# A minibinder for the protein SlyX homolog from Pseudomonadota

Target sequence: MEEKLIELETKFSYQEDLLTDLNAIVARQQRQLDELISEMSGIKEQLQNAVERGPAGGQAEQVEKPPHY

Starting binder: SGAEEEERRARRRQARRAAKRVRQIIEDSEELIELVRRAGGLPPDIARQLEKILKALRKILAELPEYPEFDEVRELLEEVIRLFEEVLGINDD

Predicted structure:
Amino acid sequence: MEEKLIELETKFSYQEDLLTDLNAIVARQQRQLDELISEMSGIKEQLQNAVERGPAGGQAEQVEKPPHY
Amino acid sequence: SGAEEEERRARRRQARRAAKRVRQIIEDSEELIELVRRAGGLPPDIARQLEKILKALRKILAELPEYPEFDEVRELLEEVIRLFEEVLGINDD
């Protein structure tokens, strides 16, 4: 009887910890999504600027050579 | 119970907020696809930045809580991941 009560209380406390962890995970993911939105906005500006200068317009002598494998 | 209903309501609010954010990223990705076509290619430094974002999106999808309230967010994340793979040319073949 008392052993079953202790076991039940332990399982209940574990579930409360899991729910707290869930809320923390979701809050972290919301912040991660906000950061990605901000990064996307910067990338759009960089690419839009490149389009406005034209594909052959930049100083492209060796600035962004792809790495070789 | 009332606590369980409150938790479901909270998950719905969280899912709606997440879905709104992922939809914004999808719109930005669709604009990037057009910009890449107009630019005639994807600059390598921008490609690296997009690869980091793709990796972060995949991790968010993998860690997304397994509740029905997040099903729409899961579908949207899968969609934006496909868009990033298209922009980066990562699809097989």

All structures and binding effects described here were inferred by computation rather than observed.

## The first helix and its neighbor

The first design put leucine in place of the binder's Ile25, in helix 1, and was computed to be favorable. Isoleucine had met only target Ile37, whereas leucine also reached Leu36 and Met40, probably covering this nonpolar patch better. This became the working design.

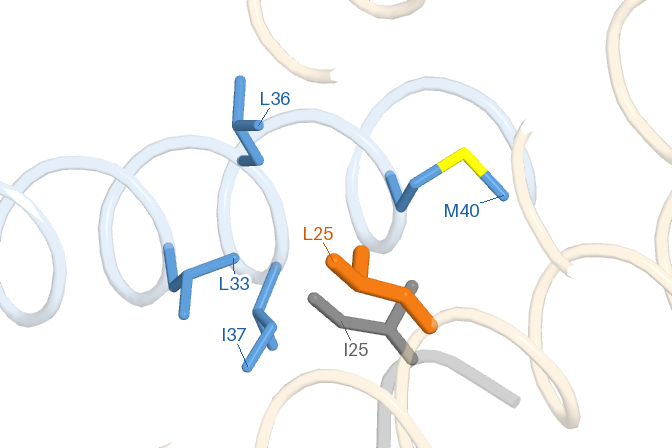
Leucine (orange) in place of Ile25 (gray), with target Leu33, Leu36, Ile37 and Met40 in blue. Throughout, dashed lines are the polar contacts of just the one model drawn; the description keeps to bonds found in a majority of the models.

Valine in place of Arg21, in the same helix, was computed to be strongly unfavorable. Arginine had lain along target Leu33 and Ile37 and formed a salt bridge with Asp34. Valine lacks that reach and charge, a plausible cause, although the complex could not be modelled reliably.

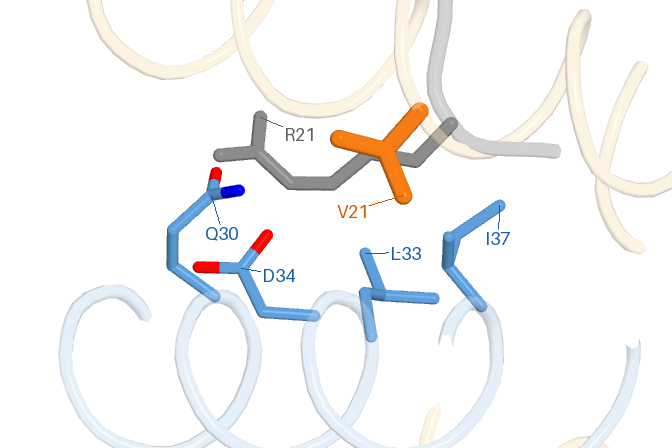
Valine in place of Arg21, with target Gln30, Leu33, Asp34 and Ile37.

In helix 2, threonine in place of Ile60 was computed to be very unfavorable. Isoleucine had rested against target Gln29, Gln32 and Leu33, with a backbone hydrogen bond to Gln29. The smaller, more polar threonine only grazed them, suggesting a loss of close packing.

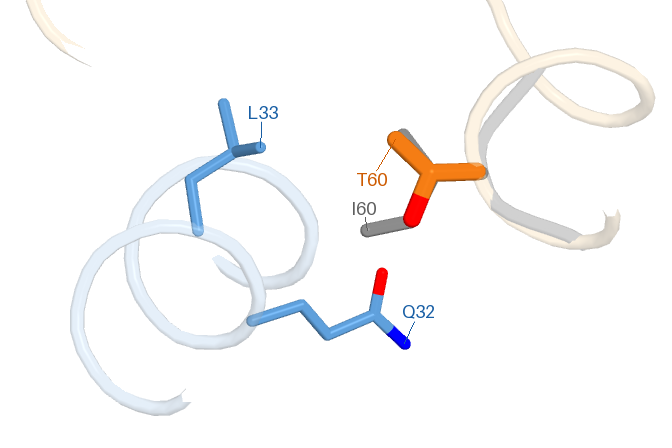
Threonine in place of Ile60, with target Gln32 and Leu33.

Valine in place of Leu32, in helix 1, was computed to be favorable and was kept. Both side chains touched target Met40 and Leu47, so the contacts did not explain the gain.

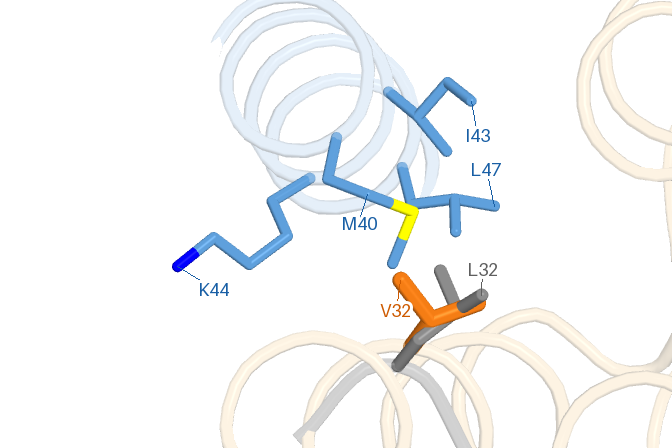
Valine in place of Leu32, with target Met40, Ile43, Lys44 and Leu47.

The next design combined methionine in place of Ala18 with leucine in place of Ala39, and was computed to be favorable. Both helix 1 alanines had hardly reached the target. Methionine now met target Gln29, Gln30 and Leu33, and leucine met Ala50 and Val51. The longer side chains probably filled unused space, though their contributions were not separated. Both joined the working design.

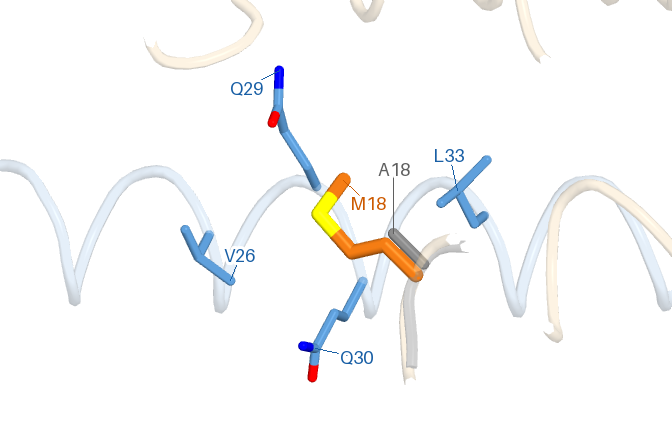
Methionine in place of Ala18, with target Val26, Gln29, Gln30 and Leu33.

Lysine in place of Leu25 was computed to be strongly unfavorable. It stayed against target Leu36 and Ile37 and hydrogen-bonded to the Leu36 backbone, but lost Met40. That bond probably could not repay the cost of placing a charge among nonpolar side chains.

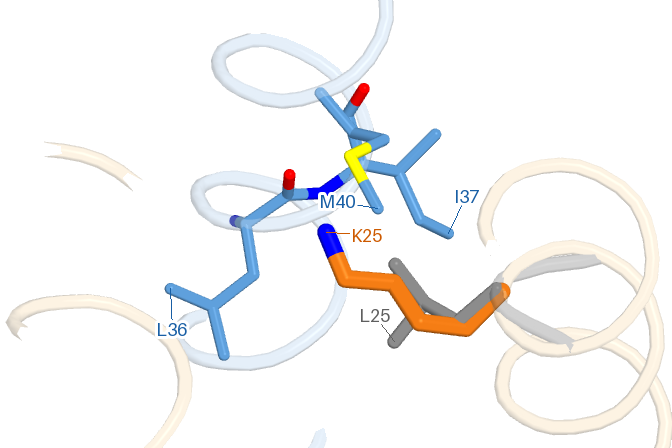
Lysine in place of Leu25, with target Leu36, Ile37 and Met40.

## The ends of the second helix

Aspartate in place of Glu63 was computed to be neutral and was not kept. The salt bridge to target Arg28 gave way to a backbone hydrogen bond with Gln29, suggesting that the charge pair was dispensable.

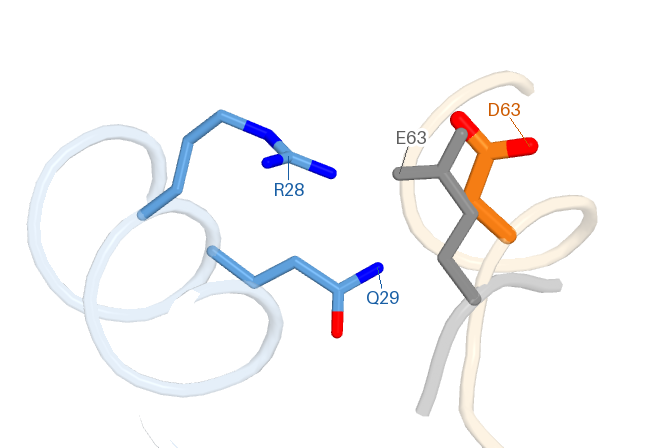
Aspartate in place of Glu63, with target Arg28 and Gln29.

Tyrosines in place of both Ile46 and Ile60 were computed to be highly unfavorable. Binder Tyr46 kept target Leu47 and added Gln46, while Tyr60 kept its neighbors and hydrogen-bonded to the target's Gln29 backbone. Helix 1 gained some contacts and lost others, perhaps because the rings shifted the fit. This design alone could not assign the loss to either mutation.

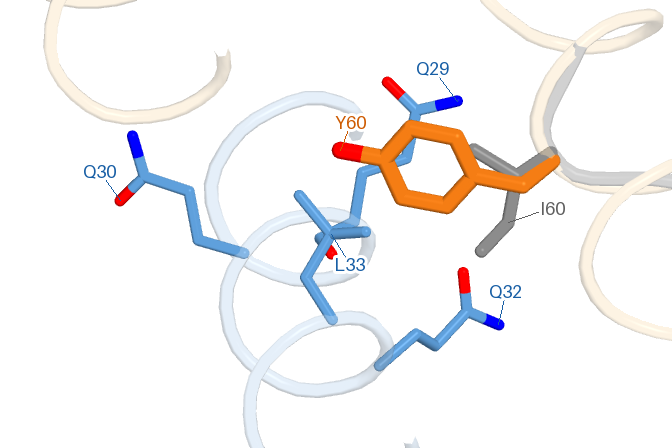
Tyrosine in place of Ile60, with target Gln29, Gln30, Gln32 and Leu33.

## The polar rim

Alanine in place of Asp28, in helix 1, was computed to be neutral, and aspartate stayed. Contact with target Met40 survived, but the salt bridge to Lys44 disappeared. Charge pairs near water often contribute little, which may have applied here.

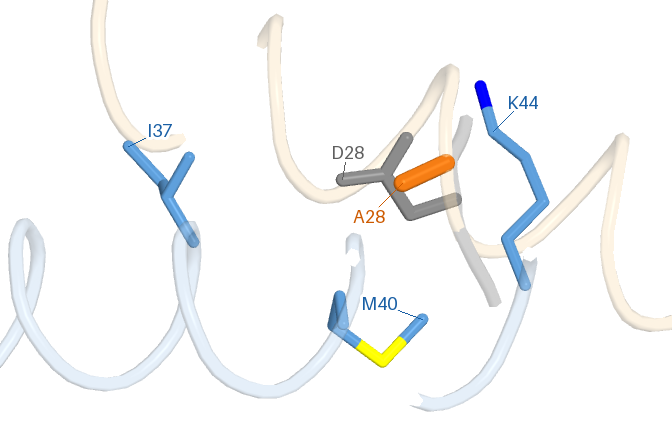
Alanine in place of Asp28, with target Ile37, Met40 and Lys44.

Glutamate in place of Asp28, together with glutamine in place of Ser29, was also computed to be neutral. Glutamate preserved the bridge to target Lys44. Glutamine reached target Met40 as binder Leu25 lost it, possibly an even trade. Neither mutation was kept.

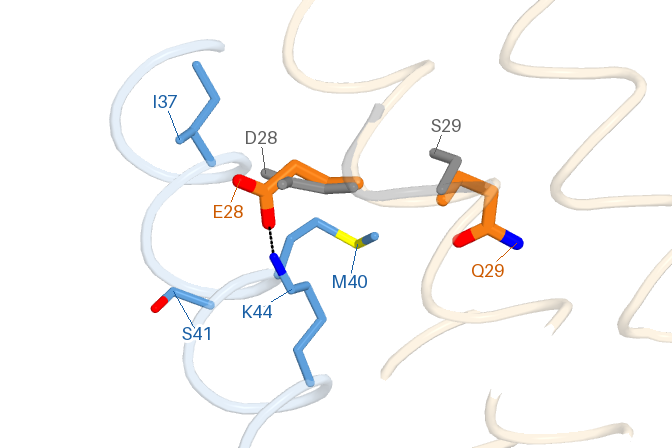
Glutamate and glutamine in place of Asp28 and Ser29, with target Ile37, Met40, Ser41 and Lys44.

With threonine in place of Asp45, early in helix 2, the computed effect was negligible and the working design stood. Aspartate had only brushed target Gln46 and threonine made no lasting contact, so little seemed to be at stake.

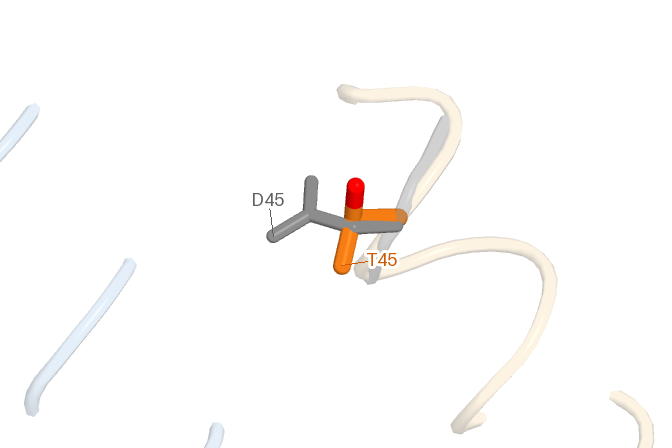
Threonine in place of Asp45, with no target residue close enough to draw.

## Around the target's Gln29 and Gln30

Tyrosine in place of Ile60, this time alone, was computed to be strongly unfavorable. It again hydrogen-bonded to the target's Gln29 backbone, but binder Arg21 lost target Gln30, and binder Pro65 lost target Leu22 and Ile25. This mutation thus sufficed for a large loss, perhaps because its bulk disturbed nearby packing.

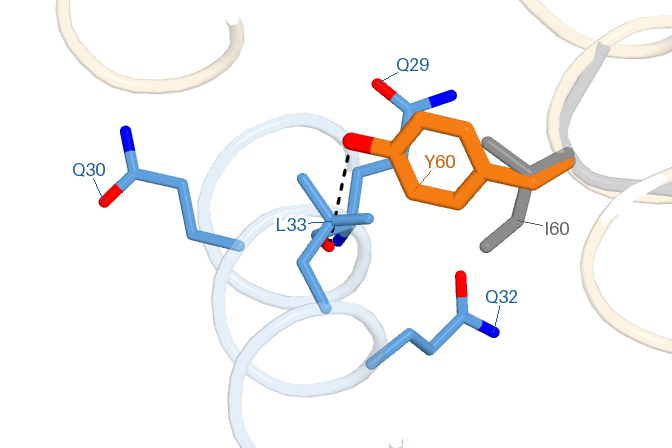
Tyrosine in place of Ile60, with target Gln29, Gln30, Gln32 and Leu33.

A design with tryptophans in place of Arg21 and Ile46 was computed to be very unfavorable. Binder Trp21 retained target Gln30, Leu33 and Ile37 but lost the Asp34 salt bridge. Binder Trp46 added target Ala50 and a hydrogen bond to Gln46. The missing bridge would fit the earlier valine result, but either tryptophan could have been responsible.

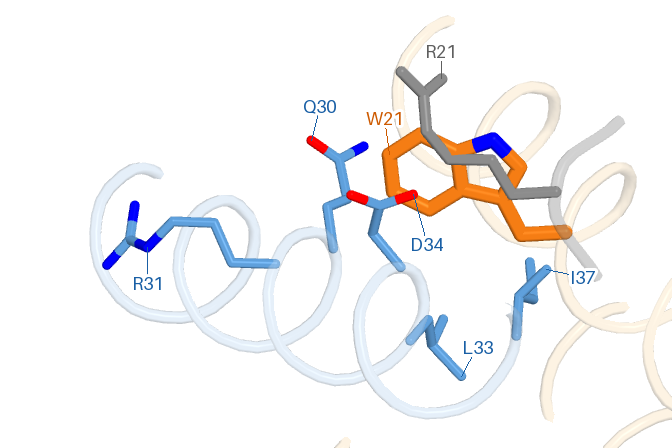
Tryptophan in place of Arg21, with target Gln30, Arg31, Leu33, Asp34 and Ile37.

Lysine in place of Met18 was computed to be unfavorable. It hydrogen-bonded to target Gln29 and the Val26 backbone but left Gln30, and binder Gln14 lost its hydrogen bond to target Asn23. An uncharged chain probably suited the spot beside target Leu33 better.

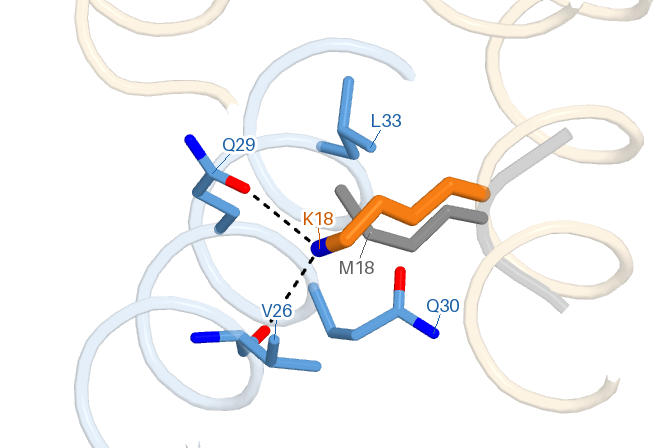
Lysine in place of Met18, with target Val26, Gln29, Gln30 and Leu33.

One helical turn earlier, serine in place of Gln14 was computed to be neutral and was set aside. Serine gave up the hydrogen bond to target Asn23 and only skimmed Val26, implying that glutamine's contacts added little.

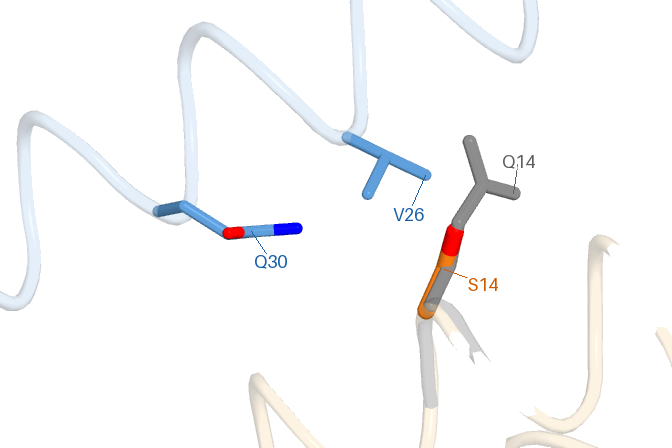
Serine in place of Gln14, with target Val26 and Gln30.

## Across the helical bundle

In helix 3, isoleucine in place of Phe84 was computed to be neutral and was not adopted. Both residues touched target Met40, so an aromatic ring appeared unnecessary there.

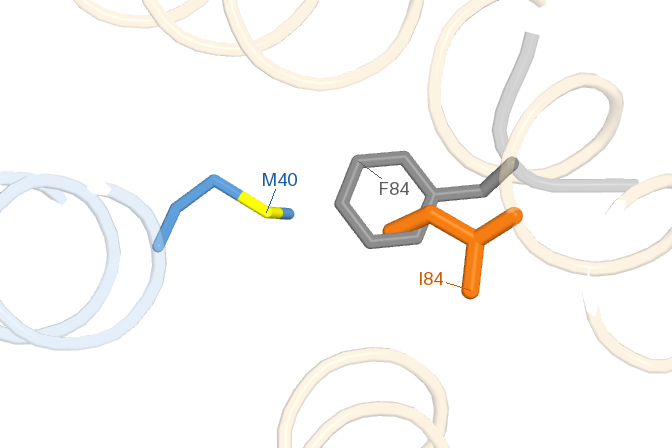
Isoleucine in place of Phe84, with target Met40.

Glutamine in place of Arg38, paired with phenylalanine in place of Ile60, was computed to be unfavorable. Glutamine still met target Val51, and phenylalanine kept isoleucine's partners, but binder Arg21, Ala56 and Pro65 lost target Gln30, Leu36 and Ile25, respectively. The resemblance to tyrosine at position 60 suggested crowding by the ring, although neither mutation was tested alone.

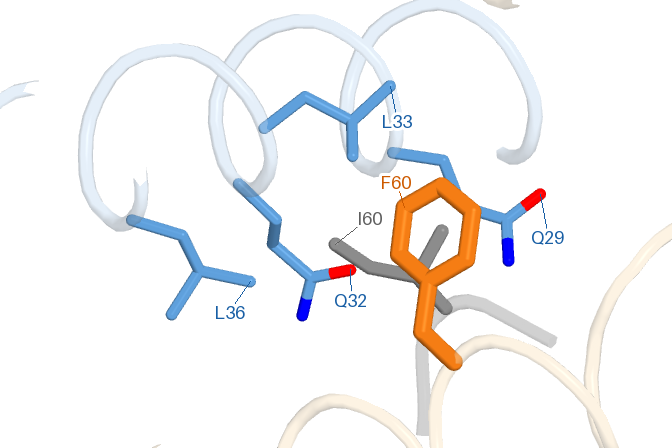
Phenylalanine in place of Ile60, with target Gln29, Gln32, Leu33 and Leu36.

Arginine in place of Gln49, in helix 2, was computed to be neutral and was not kept. It preserved contact with target Ile43 and the hydrogen bond to Gln46. Its added salt bridge to target Glu39 brought no evident benefit.

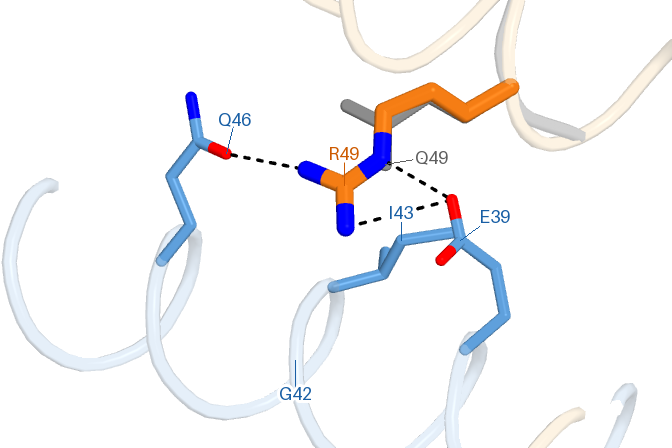
Arginine in place of Gln49, with target Glu39, Gly42, Ile43 and Gln46.

Arginine in place of Glu63 and histidine in place of the loop residue Tyr67 were together computed to be neutral, and neither was retained. A backbone hydrogen bond to target Gln29 again replaced the Arg28 bridge, while histidine, like tyrosine, lay against target Leu22.

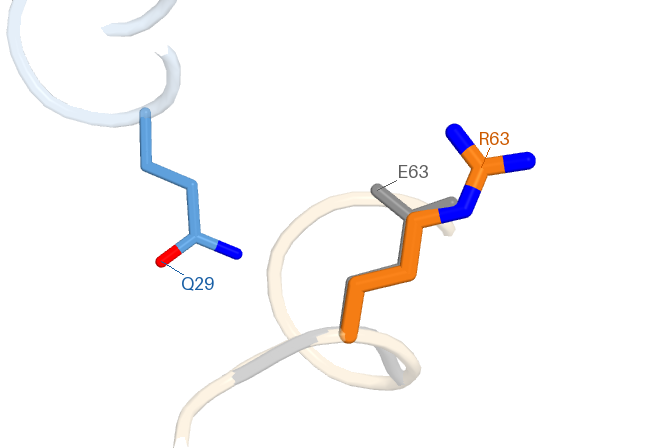
Arginine in place of Glu63, with target Gln29.

## The whole interface

The best design carried leucine in place of Ile25, valine in place of Leu32, methionine in place of Ala18 and leucine in place of Ala39. It was computed to be far more favorable than the start, with a confidently predicted interface.

Its sequence: SGAEEEERRARRRQARRMAKRVRQLIEDSEEVIELVRRLGGLPPDIARQLEKILKALRKILAELPEYPEFDEVRELLEEVIRLFEEVLGINDD

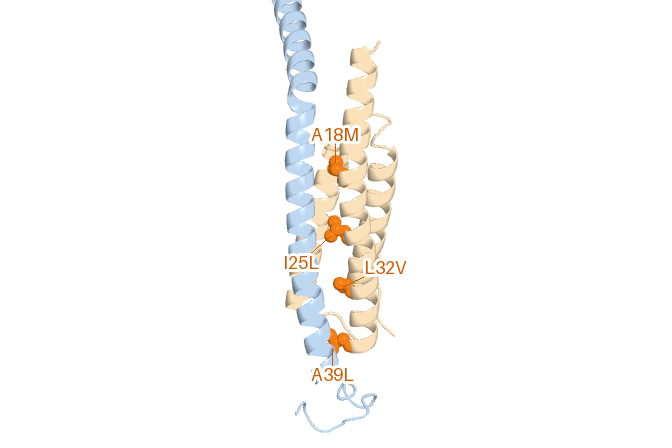
The final complex, with the target pale blue, the binder pale orange and the side chains changed from the start as orange spheres.

The predictions favored nonpolar side chains along the target's helical stripe of Leu33, Leu36, Ile37, Met40, Ile43 and Leu47. On the binder, this meant leucine at 25, valine at 32 and isoleucine at 60, with methionine at 18 and leucine at 39 supported as a pair. They also favored arginine at 21, whose long chain lay along the stripe while its charge met target Asp34.

The changes to avoid were lysine at binder position 18 or 25, loss of Arg21, and a small polar or bulky aromatic residue at 60. Binder positions 14, 28, 29, 45, 49, 63, 67 and 84 tolerated the mutations tried. Overall, the predictions favored preserving the nonpolar fit over adding hydrogen bonds or salt bridges around it.